The target is a bacterial DUF3764 domain-containing protein: MPTVIMRGKLEKSYDHWVAAFDAHESARKAVGLNVLYRGHDLNDSGVIHIVMHTPSMETVSKFMQDNAEYIKESGNVPGSVELTVCSDM

The starting binder is a nanobody (VHH): EVQLVESGGGLVQPGGSLTLSCAASGFTFSDYSMAWYRQAPGKKRELVAFIFPSGIKAYMDSVKGRFTISRDNAKNSVYLQMNSLRAEDTAVYYCAAFDFFDYGDSWGQGTLVTVSS

The predicted pose of the binder on its target:
Amino acid sequence: MPTVIMRGKLEKSYDHWVAAFDAHESARKAVGLNVLYRGHDLNDSGVIHIVMHTPSMETVSKFMQDNAEYIKESGNVPGSVELTVCSDM
Amino acid sequence: EVQLVESGGGLVQPGGSLTLSCAASGFTFSDYSMAWYRQAPGKKRELVAFIFPSGIKAYMDSVKGRFTISRDNAKNSVYLQMNSLRAEDTAVYYCAAFDFFDYGDSWGQGTLVTVSS
């Protein structure tokens, strides 16, 4: 089960984004995504970091595609997402 | 200048229903995302439900399927329909408004929901 580290940029406040992100938990769980961490860069609240387990990278890709409007409205700038795919151990 | 006034709380038996309301003033309500939070005695305030200006909404797992958030932009109001209430839903419920740079500064007094047999 891969670990995905995501970095993104916000065009809305972190407080707005994190509330929207946390409210989206049931949608992530429905496809097997498990969030291990979410927060912002210590020196820049407009840069977010997310760590999660995924069944596959296809799952992450499909989830982002299916939920693109929600993610955009949460404040995550669409072209800003950077992914690093890591081993589970 | 910003005011959020929660109402609709009360005492209800387990399995019962309540509708909470939040009347907003002092800002352009239709531009802002809204949320419901709750705080049980001795616990931190926790998110319950979230709704964008577009009407797109989401829920924490603990309430999904039982609670419904909605908004009426013409009335500057957000609502929380609570069904199948449980003892663990006992809390003071607050609404919140968000903007691009500042959030949470506009807490109201909240409305108490007590779920007890």

The site is mostly helical, taking in target residues from E11 to K29 and, beside them, E69, Y70, E73 and S74. The binder's CDR3 lies near the beginning of the first stretch, its framework reaches the far end, and CDR2 spans both stretches. Numbering runs sequentially along each chain and follows no antibody scheme.

All structures and binding effects here are computed, not measured. Each candidate is compared with the template, the best design so far.

## F100->P/Y103->N

Is F100->P/Y103->N neutral for predicted binding? No, it is highly beneficial, and this candidate becomes the template. In CDR3, P100 keeps the contact with target K12 and adds a backbone-to-backbone hydrogen bond with S13. Where Y103 only grazed target D15, N103 hydrogen-bonds to the backbone of Y14 and D15. Proline may steady the loop while the smaller, polar asparagine reaches the backbone, but this pair cannot separate their effects.

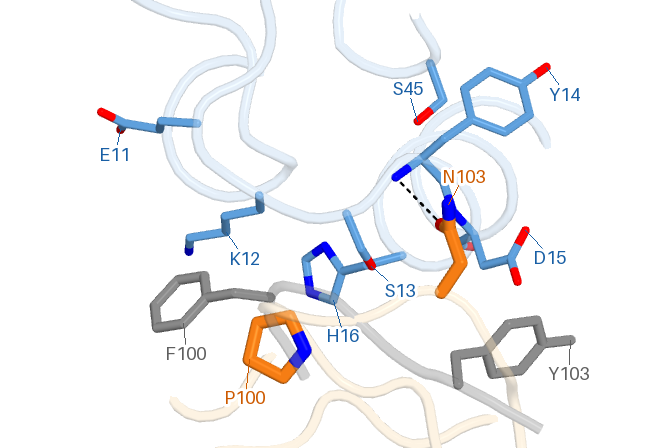
F100->P/Y103->N near target K12, S13, Y14 and D15, with old side chains gray, new ones orange and target residues blue. The close-ups each come from a single predicted structure, whose polar contacts are dashed; the description keeps to bonds found in a majority of the models.

## I56->R/N103->M

Is the I56->R/N103->M candidate predicted to bind more tightly than the template? Yes, and both edits carry forward. In CDR2, I56 lay against target E69 and Y70; R56 keeps Y70 and forms a salt bridge with E73. M103 touches target Y14 and D15 but gives up the hydrogen bonds, so the new charge pair is the likelier source of the gain.

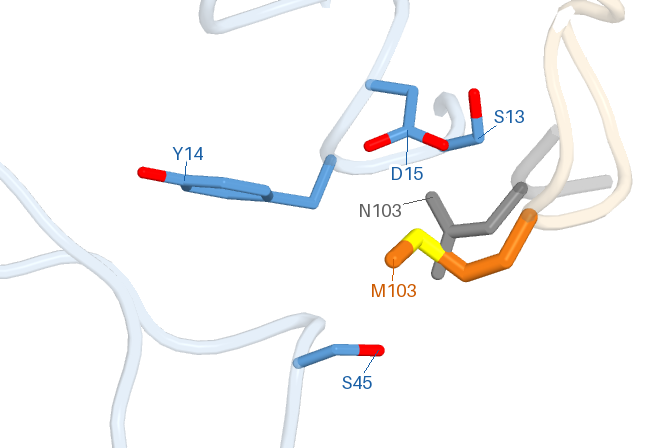
N103->M beside target S13, Y14, D15 and S45.

## M103->D

Which way does predicted affinity move with M103->D? Upward, and D103 joins the template. Aspartate restores the hydrogen bonds to the backbone of target Y14 and D15. Backbone NH groups at the start of a helix welcome a carboxylate, which plausibly outweighs the nearby negative charge of target D15.

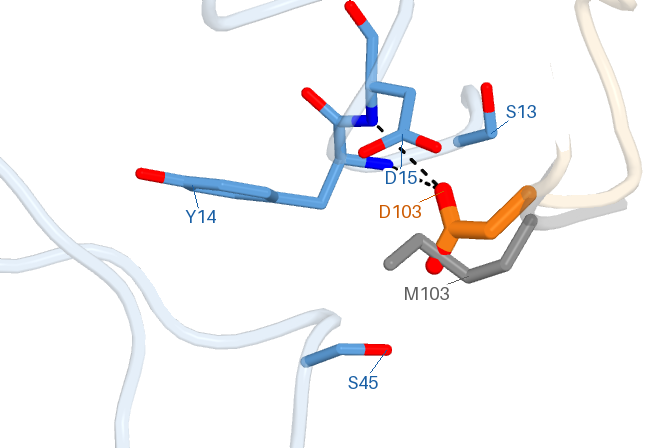
M103->D beside target S13, Y14, D15 and S45.

## F50->V/F101->Y

Does F50->V/F101->Y reduce predicted binding? Yes, it does, so the template stands. In CDR2, F50 covers target A19, A20 and A23, which the shorter valine hardly reaches. In CDR3, Y101 loses only faint contacts with target E11 and S13. Uncovering the alanine patch is probably the greater cost.

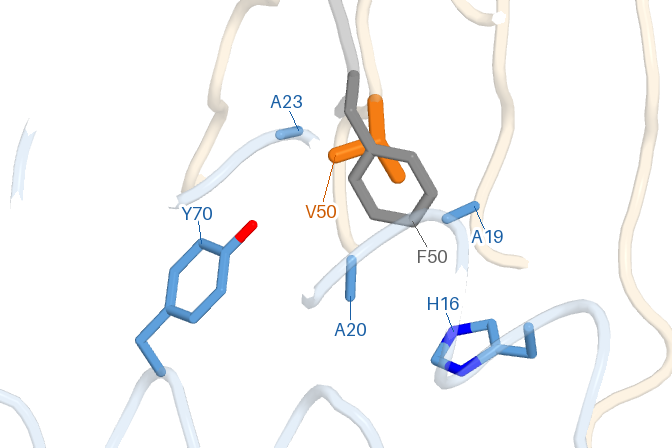
F50->V with target H16, A19, A20, A23 and Y70.

## F50->W/D105->E

Is F50->W/D105->E neutral for modelled binding? Yes, about neutral, and neither edit is kept. W50 covers the same target alanines and also reaches H16, suggesting that this flat patch accepts either broad ring. In CDR3, E105 leaves a negative charge near target D15, just as aspartate did.

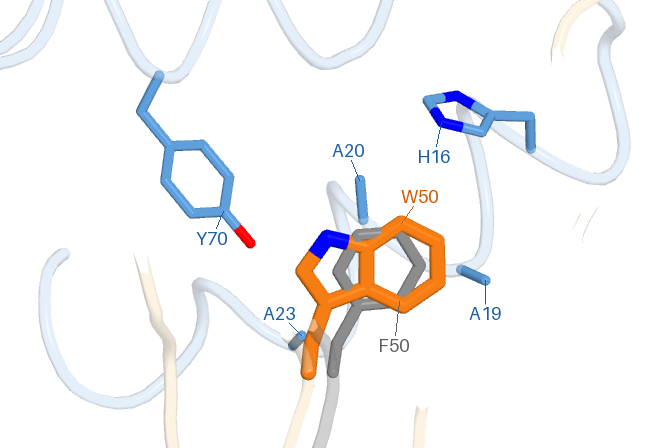
F50->W with target H16, A19, A20, A23 and Y70.

## P100->I

Is the P100->I candidate expected to bind more tightly than the template? No, about as tightly, and proline stays. Isoleucine loses both the contact with target K12 and the backbone bond to S13. Contacts shift elsewhere, with binder L47 gaining target A19, for example, but they do not clearly explain why binding holds.

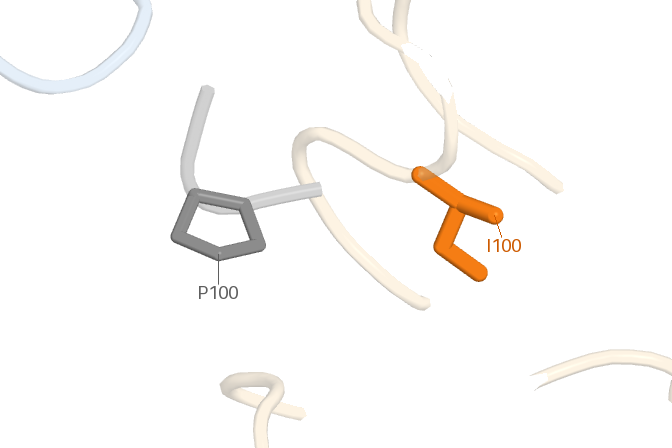
P100->I, with the old binder laid onto the new pose.

## F101->S/D103->L

Where does computed affinity go with F101->S/D103->L? Downward, so both edits are dropped. S101 gives up only glancing contacts with target E11 and S13. Leucine cannot accept the hydrogen bonds that D103 took from the backbone of target Y14 and D15, and it finds no lasting partner. That seems the more serious loss.

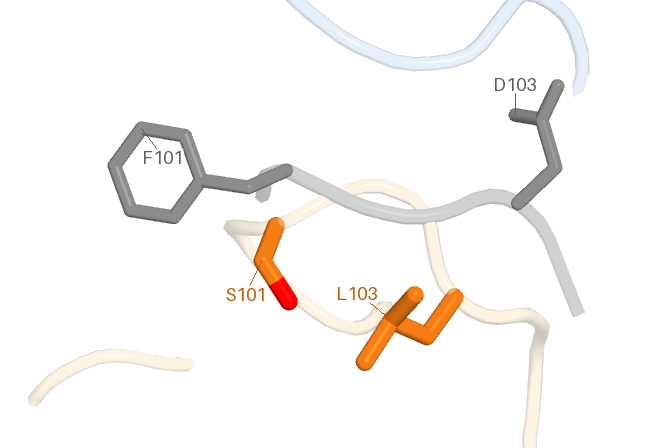
F101->S/D103->L, with the old binder laid onto the new pose.

## F50->L/S54->Y

Does F50->L/S54->Y weaken predicted binding? Yes, greatly, and the template is unchanged. Of the target alanines under F50, leucine retains only A20. Also in CDR2, S54 hydrogen-bonded to target E73, which the bulky tyrosine merely brushes. Thinner packing and the missing bond may both contribute.

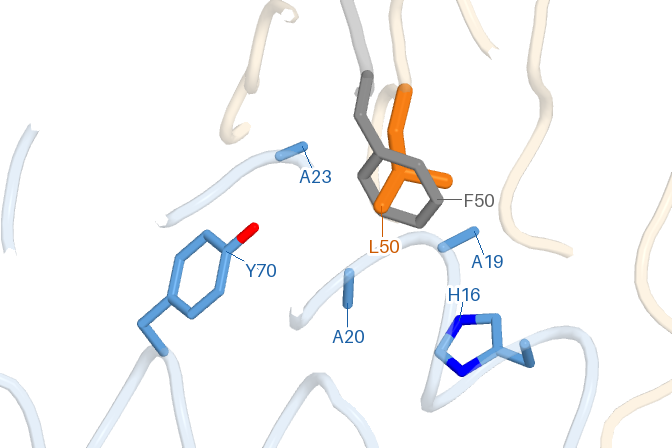
F50->L with target H16, A19, A20, A23 and Y70.

## R56->E/F101->S

Is R56->E/F101->S a neutral change in the prediction? No, it is severely detrimental and is discarded. No reliable pose emerges, so new contacts cannot be read. R56 paired with target E73, whereas F101 hardly touched the target. Repulsion between the new glutamate and target E69 and E73 is a reasonable inference.

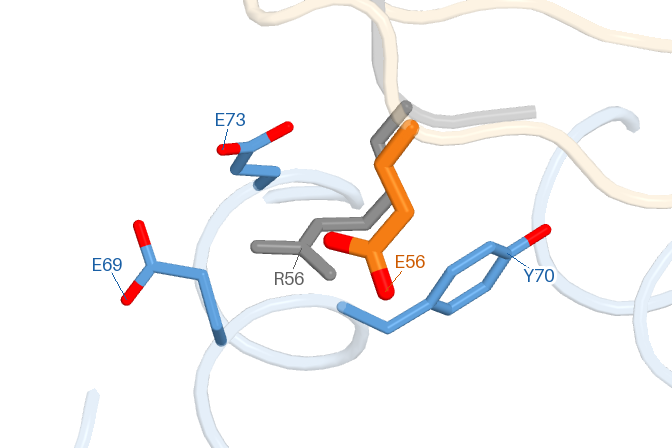
R56->E with target E69, Y70 and E73.

## F98->R

Does the F98->R candidate bind more tightly in the model? No, less tightly, so F98 stays. This CDR3 ring rests against target D15, H16 and A19, all of which arginine only skims. No salt bridge to target D15 appears, so packing seems to be lost with little in return.

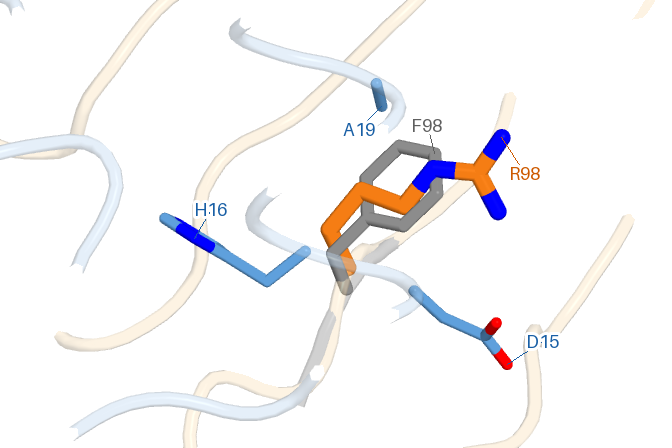
F98->R with target D15, H16 and A19.

## F52->L/P100->L

In which direction does F52->L/P100->L move predicted affinity? Sharply downward, and neither edit is kept. In CDR2, F52 bridges target H16 and A20 on one side and Y70, E73 and S74 on the other; leucine holds only Y70 and E73. L100 loses proline's contacts, but isoleucine did so without a penalty, which points toward position 52 as the main cause.

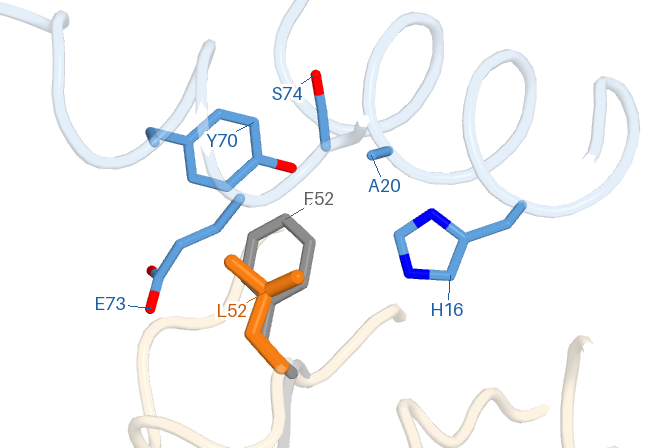
F52->L among target H16, A20, Y70, E73 and S74.

## S54->T/F101->V

Does S54->T/F101->V reduce computed binding? No, binding holds about level, and the template remains. Threonine preserves the small hydroxyl side chain and its hydrogen bond to target E73. V101 grazes target S13 much as phenylalanine did, suggesting that the ring there contributes little.

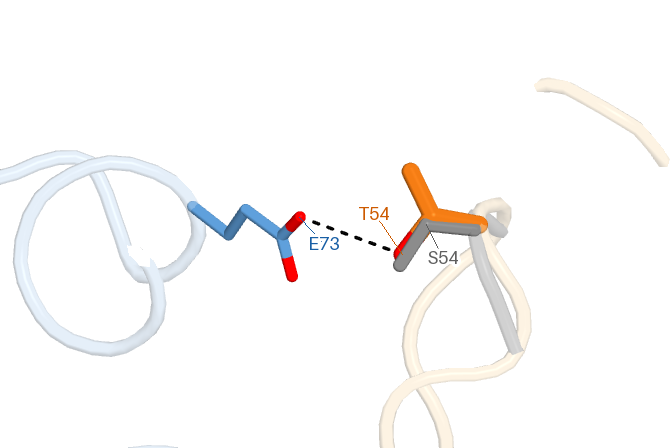
S54->T beside target E73.

## F98->K/D102->N

Is F98->K/D102->N neutral as far as predicted binding goes? Yes, roughly, and it is not adopted. K98 loses the ring's contact with target D15 but still lies against H16 and A19, perhaps using its hydrocarbon stem to supply packing that arginine did not. CDR3 position 102 scarcely meets target S13 before or after.

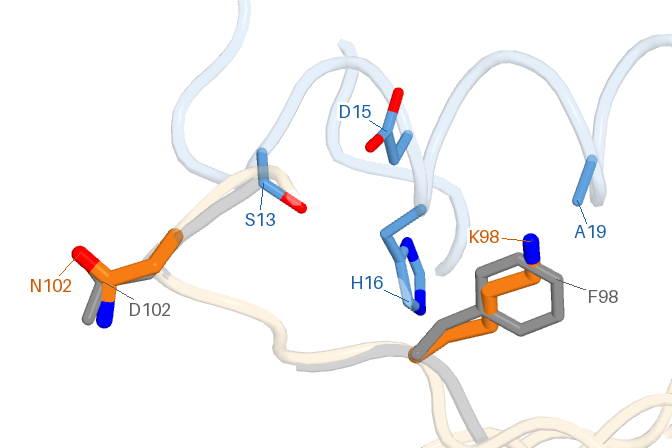
F98->K/D102->N with target S13, D15, H16 and A19.

## F52->R/S54->H

Is the F52->R/S54->H candidate predicted to bind more tightly than the template? No, far less tightly, and it is set aside. The binder cannot be placed with confidence. Arginine puts a charge where F52 nestled between target H16 and Y70, and histidine removes the hydroxyl that bonded to target E73. Either could disrupt the fit.

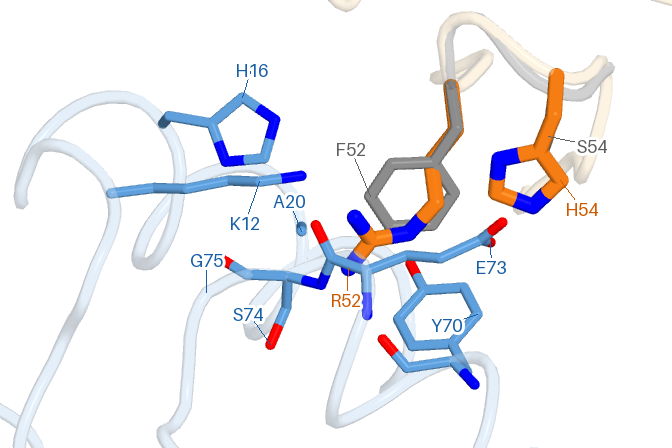
F52->R/S54->H laid onto the earlier pose, near target H16, A20, Y70, E73 and S74.

## P100->F

Which way does modelled affinity move with P100->F? Downward, so proline is retained. The restored phenylalanine has no stable contact, losing target K12 and the bond to S13. This supports a role for proline in the first candidate's gain. Yet isoleucine lost the same contacts harmlessly, so the bulky ring may suit the loop less well in a way the contacts do not show.

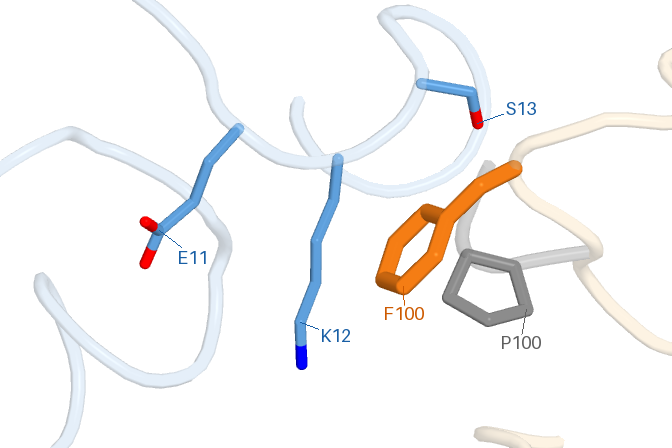
P100->F with target E11, K12 and S13.

## F52->S

Does F52->S reduce expected binding? Yes, drastically, and F52 stays. The candidate has no trustworthy pose, and this time a single edit is responsible. Serine is presumably too small and polar to fill the space between target H16, A20 and Y70, consistent with the poor showing of the leucine and arginine candidates.

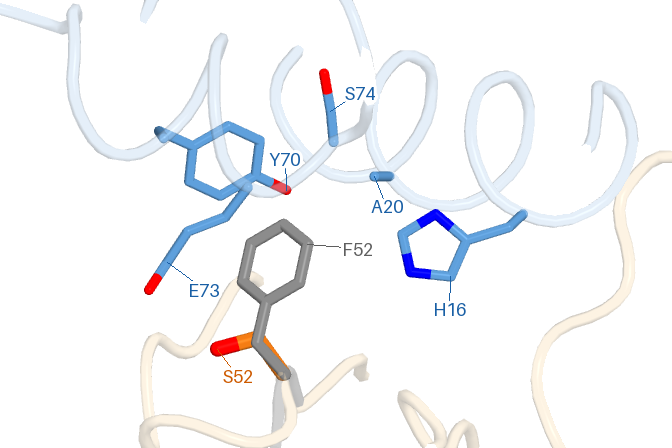
F52->S laid onto the earlier pose, among target H16, A20, Y70, E73 and S74.

## R56->L

Is R56->L neutral for computed binding? No, it is strongly detrimental, and arginine remains. Leucine touches target E69 and Y70, as the original isoleucine did, but cannot form the salt bridge to E73. Framework D61 and K64 also lose hydrogen bonds to target S26. Hydrophobic contact alone appears insufficient at position 56.

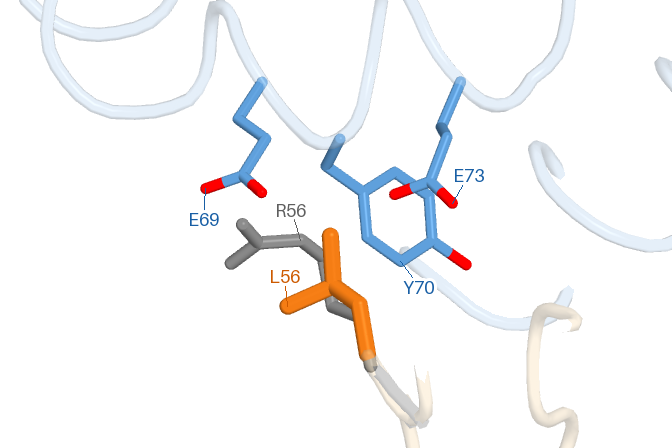
R56->L with target E69, Y70 and E73.

## R56->Y

Does the R56->Y candidate bind more tightly in the prediction? No, much less tightly, so the template stands. Tyrosine meets only target E69, giving up Y70 and the salt bridge to E73. Taken with leucine and glutamate, this suggests that the acidic patch favors arginine's combination of reach and positive charge.

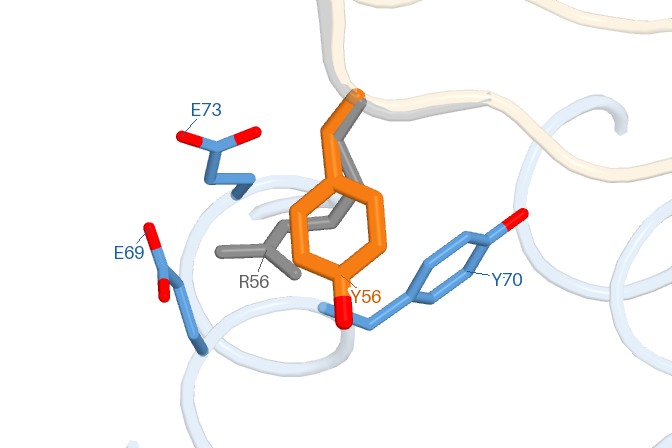
R56->Y with target E69, Y70 and E73.

## G104->R

Where does predicted affinity move with G104->R? Essentially nowhere, and glycine is kept. The backbone of G104 in CDR3 hydrogen-bonds to target D15, while arginine makes no persistent contact. The bond may be dispensable, though the contacts do not show why.

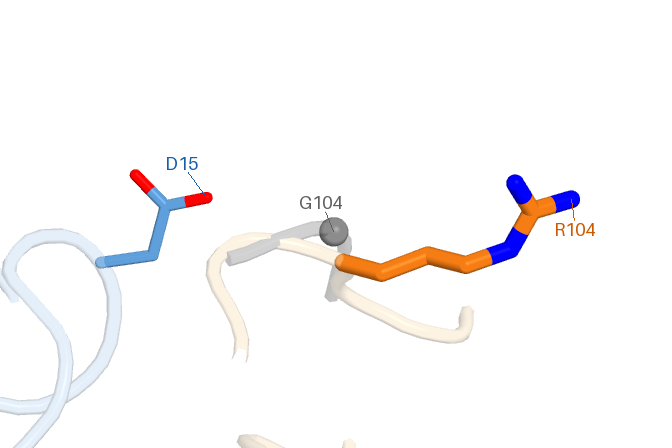
G104->R beside target D15.

## The resulting design

The best design carries I56->R/F100->P/Y103->D and has this sequence: EVQLVESGGGLVQPGGSLTLSCAASGFTFSDYSMAWYRQAPGKKRELVAFIFPSGRKAYMDSVKGRFTISRDNAKNSVYLQMNSLRAEDTAVYYCAAFDPFDDGDSWGQGTLVTVSS

It is predicted to bind far better than the start, and its interface is modelled with confidence.

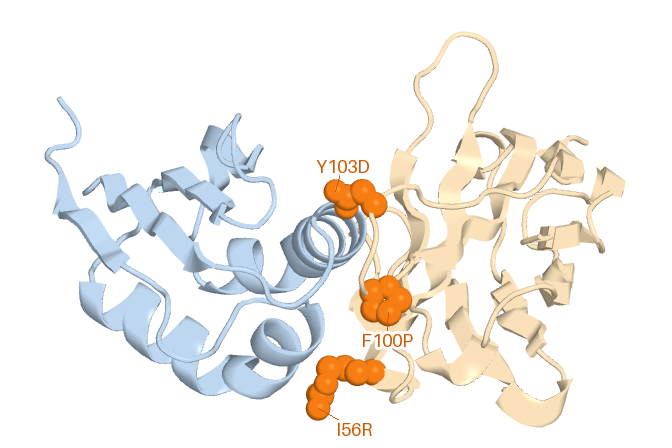
The final complex, with the target pale blue, the binder pale orange and side chains that differ from the start as orange spheres.

## What does this target want?

The predictions favor aromatic packing and a well-placed positive charge in the binder's CDR2. F52 bridges the target helices, phenylalanine or tryptophan at 50 covers the alanine patch, and R56 pairs with target E73. Serine or threonine at binder position 54 supplies a hydrogen bond to that same glutamate.

In CDR3, they favor a short hydrogen-bond acceptor at 103, such as aspartate, facing the backbone of target Y14 and D15. Proline or isoleucine suits binder position 100, and position 98 appears to need a side chain that lies against target H16 and A19. Binder positions 101, 102, 104 and 105 seem more forgiving. The framework contacts with target D22 to K29 are not tested by any edit.

The predictions argue against smaller side chains at binder positions 50 and 52, neutral or acidic ones at 56, arginine at 98 and phenylalanine at 100. Hydrophobic residues at 103 also look unfavorable, as do rings at 54, although the evidence at 54 comes only from paired edits.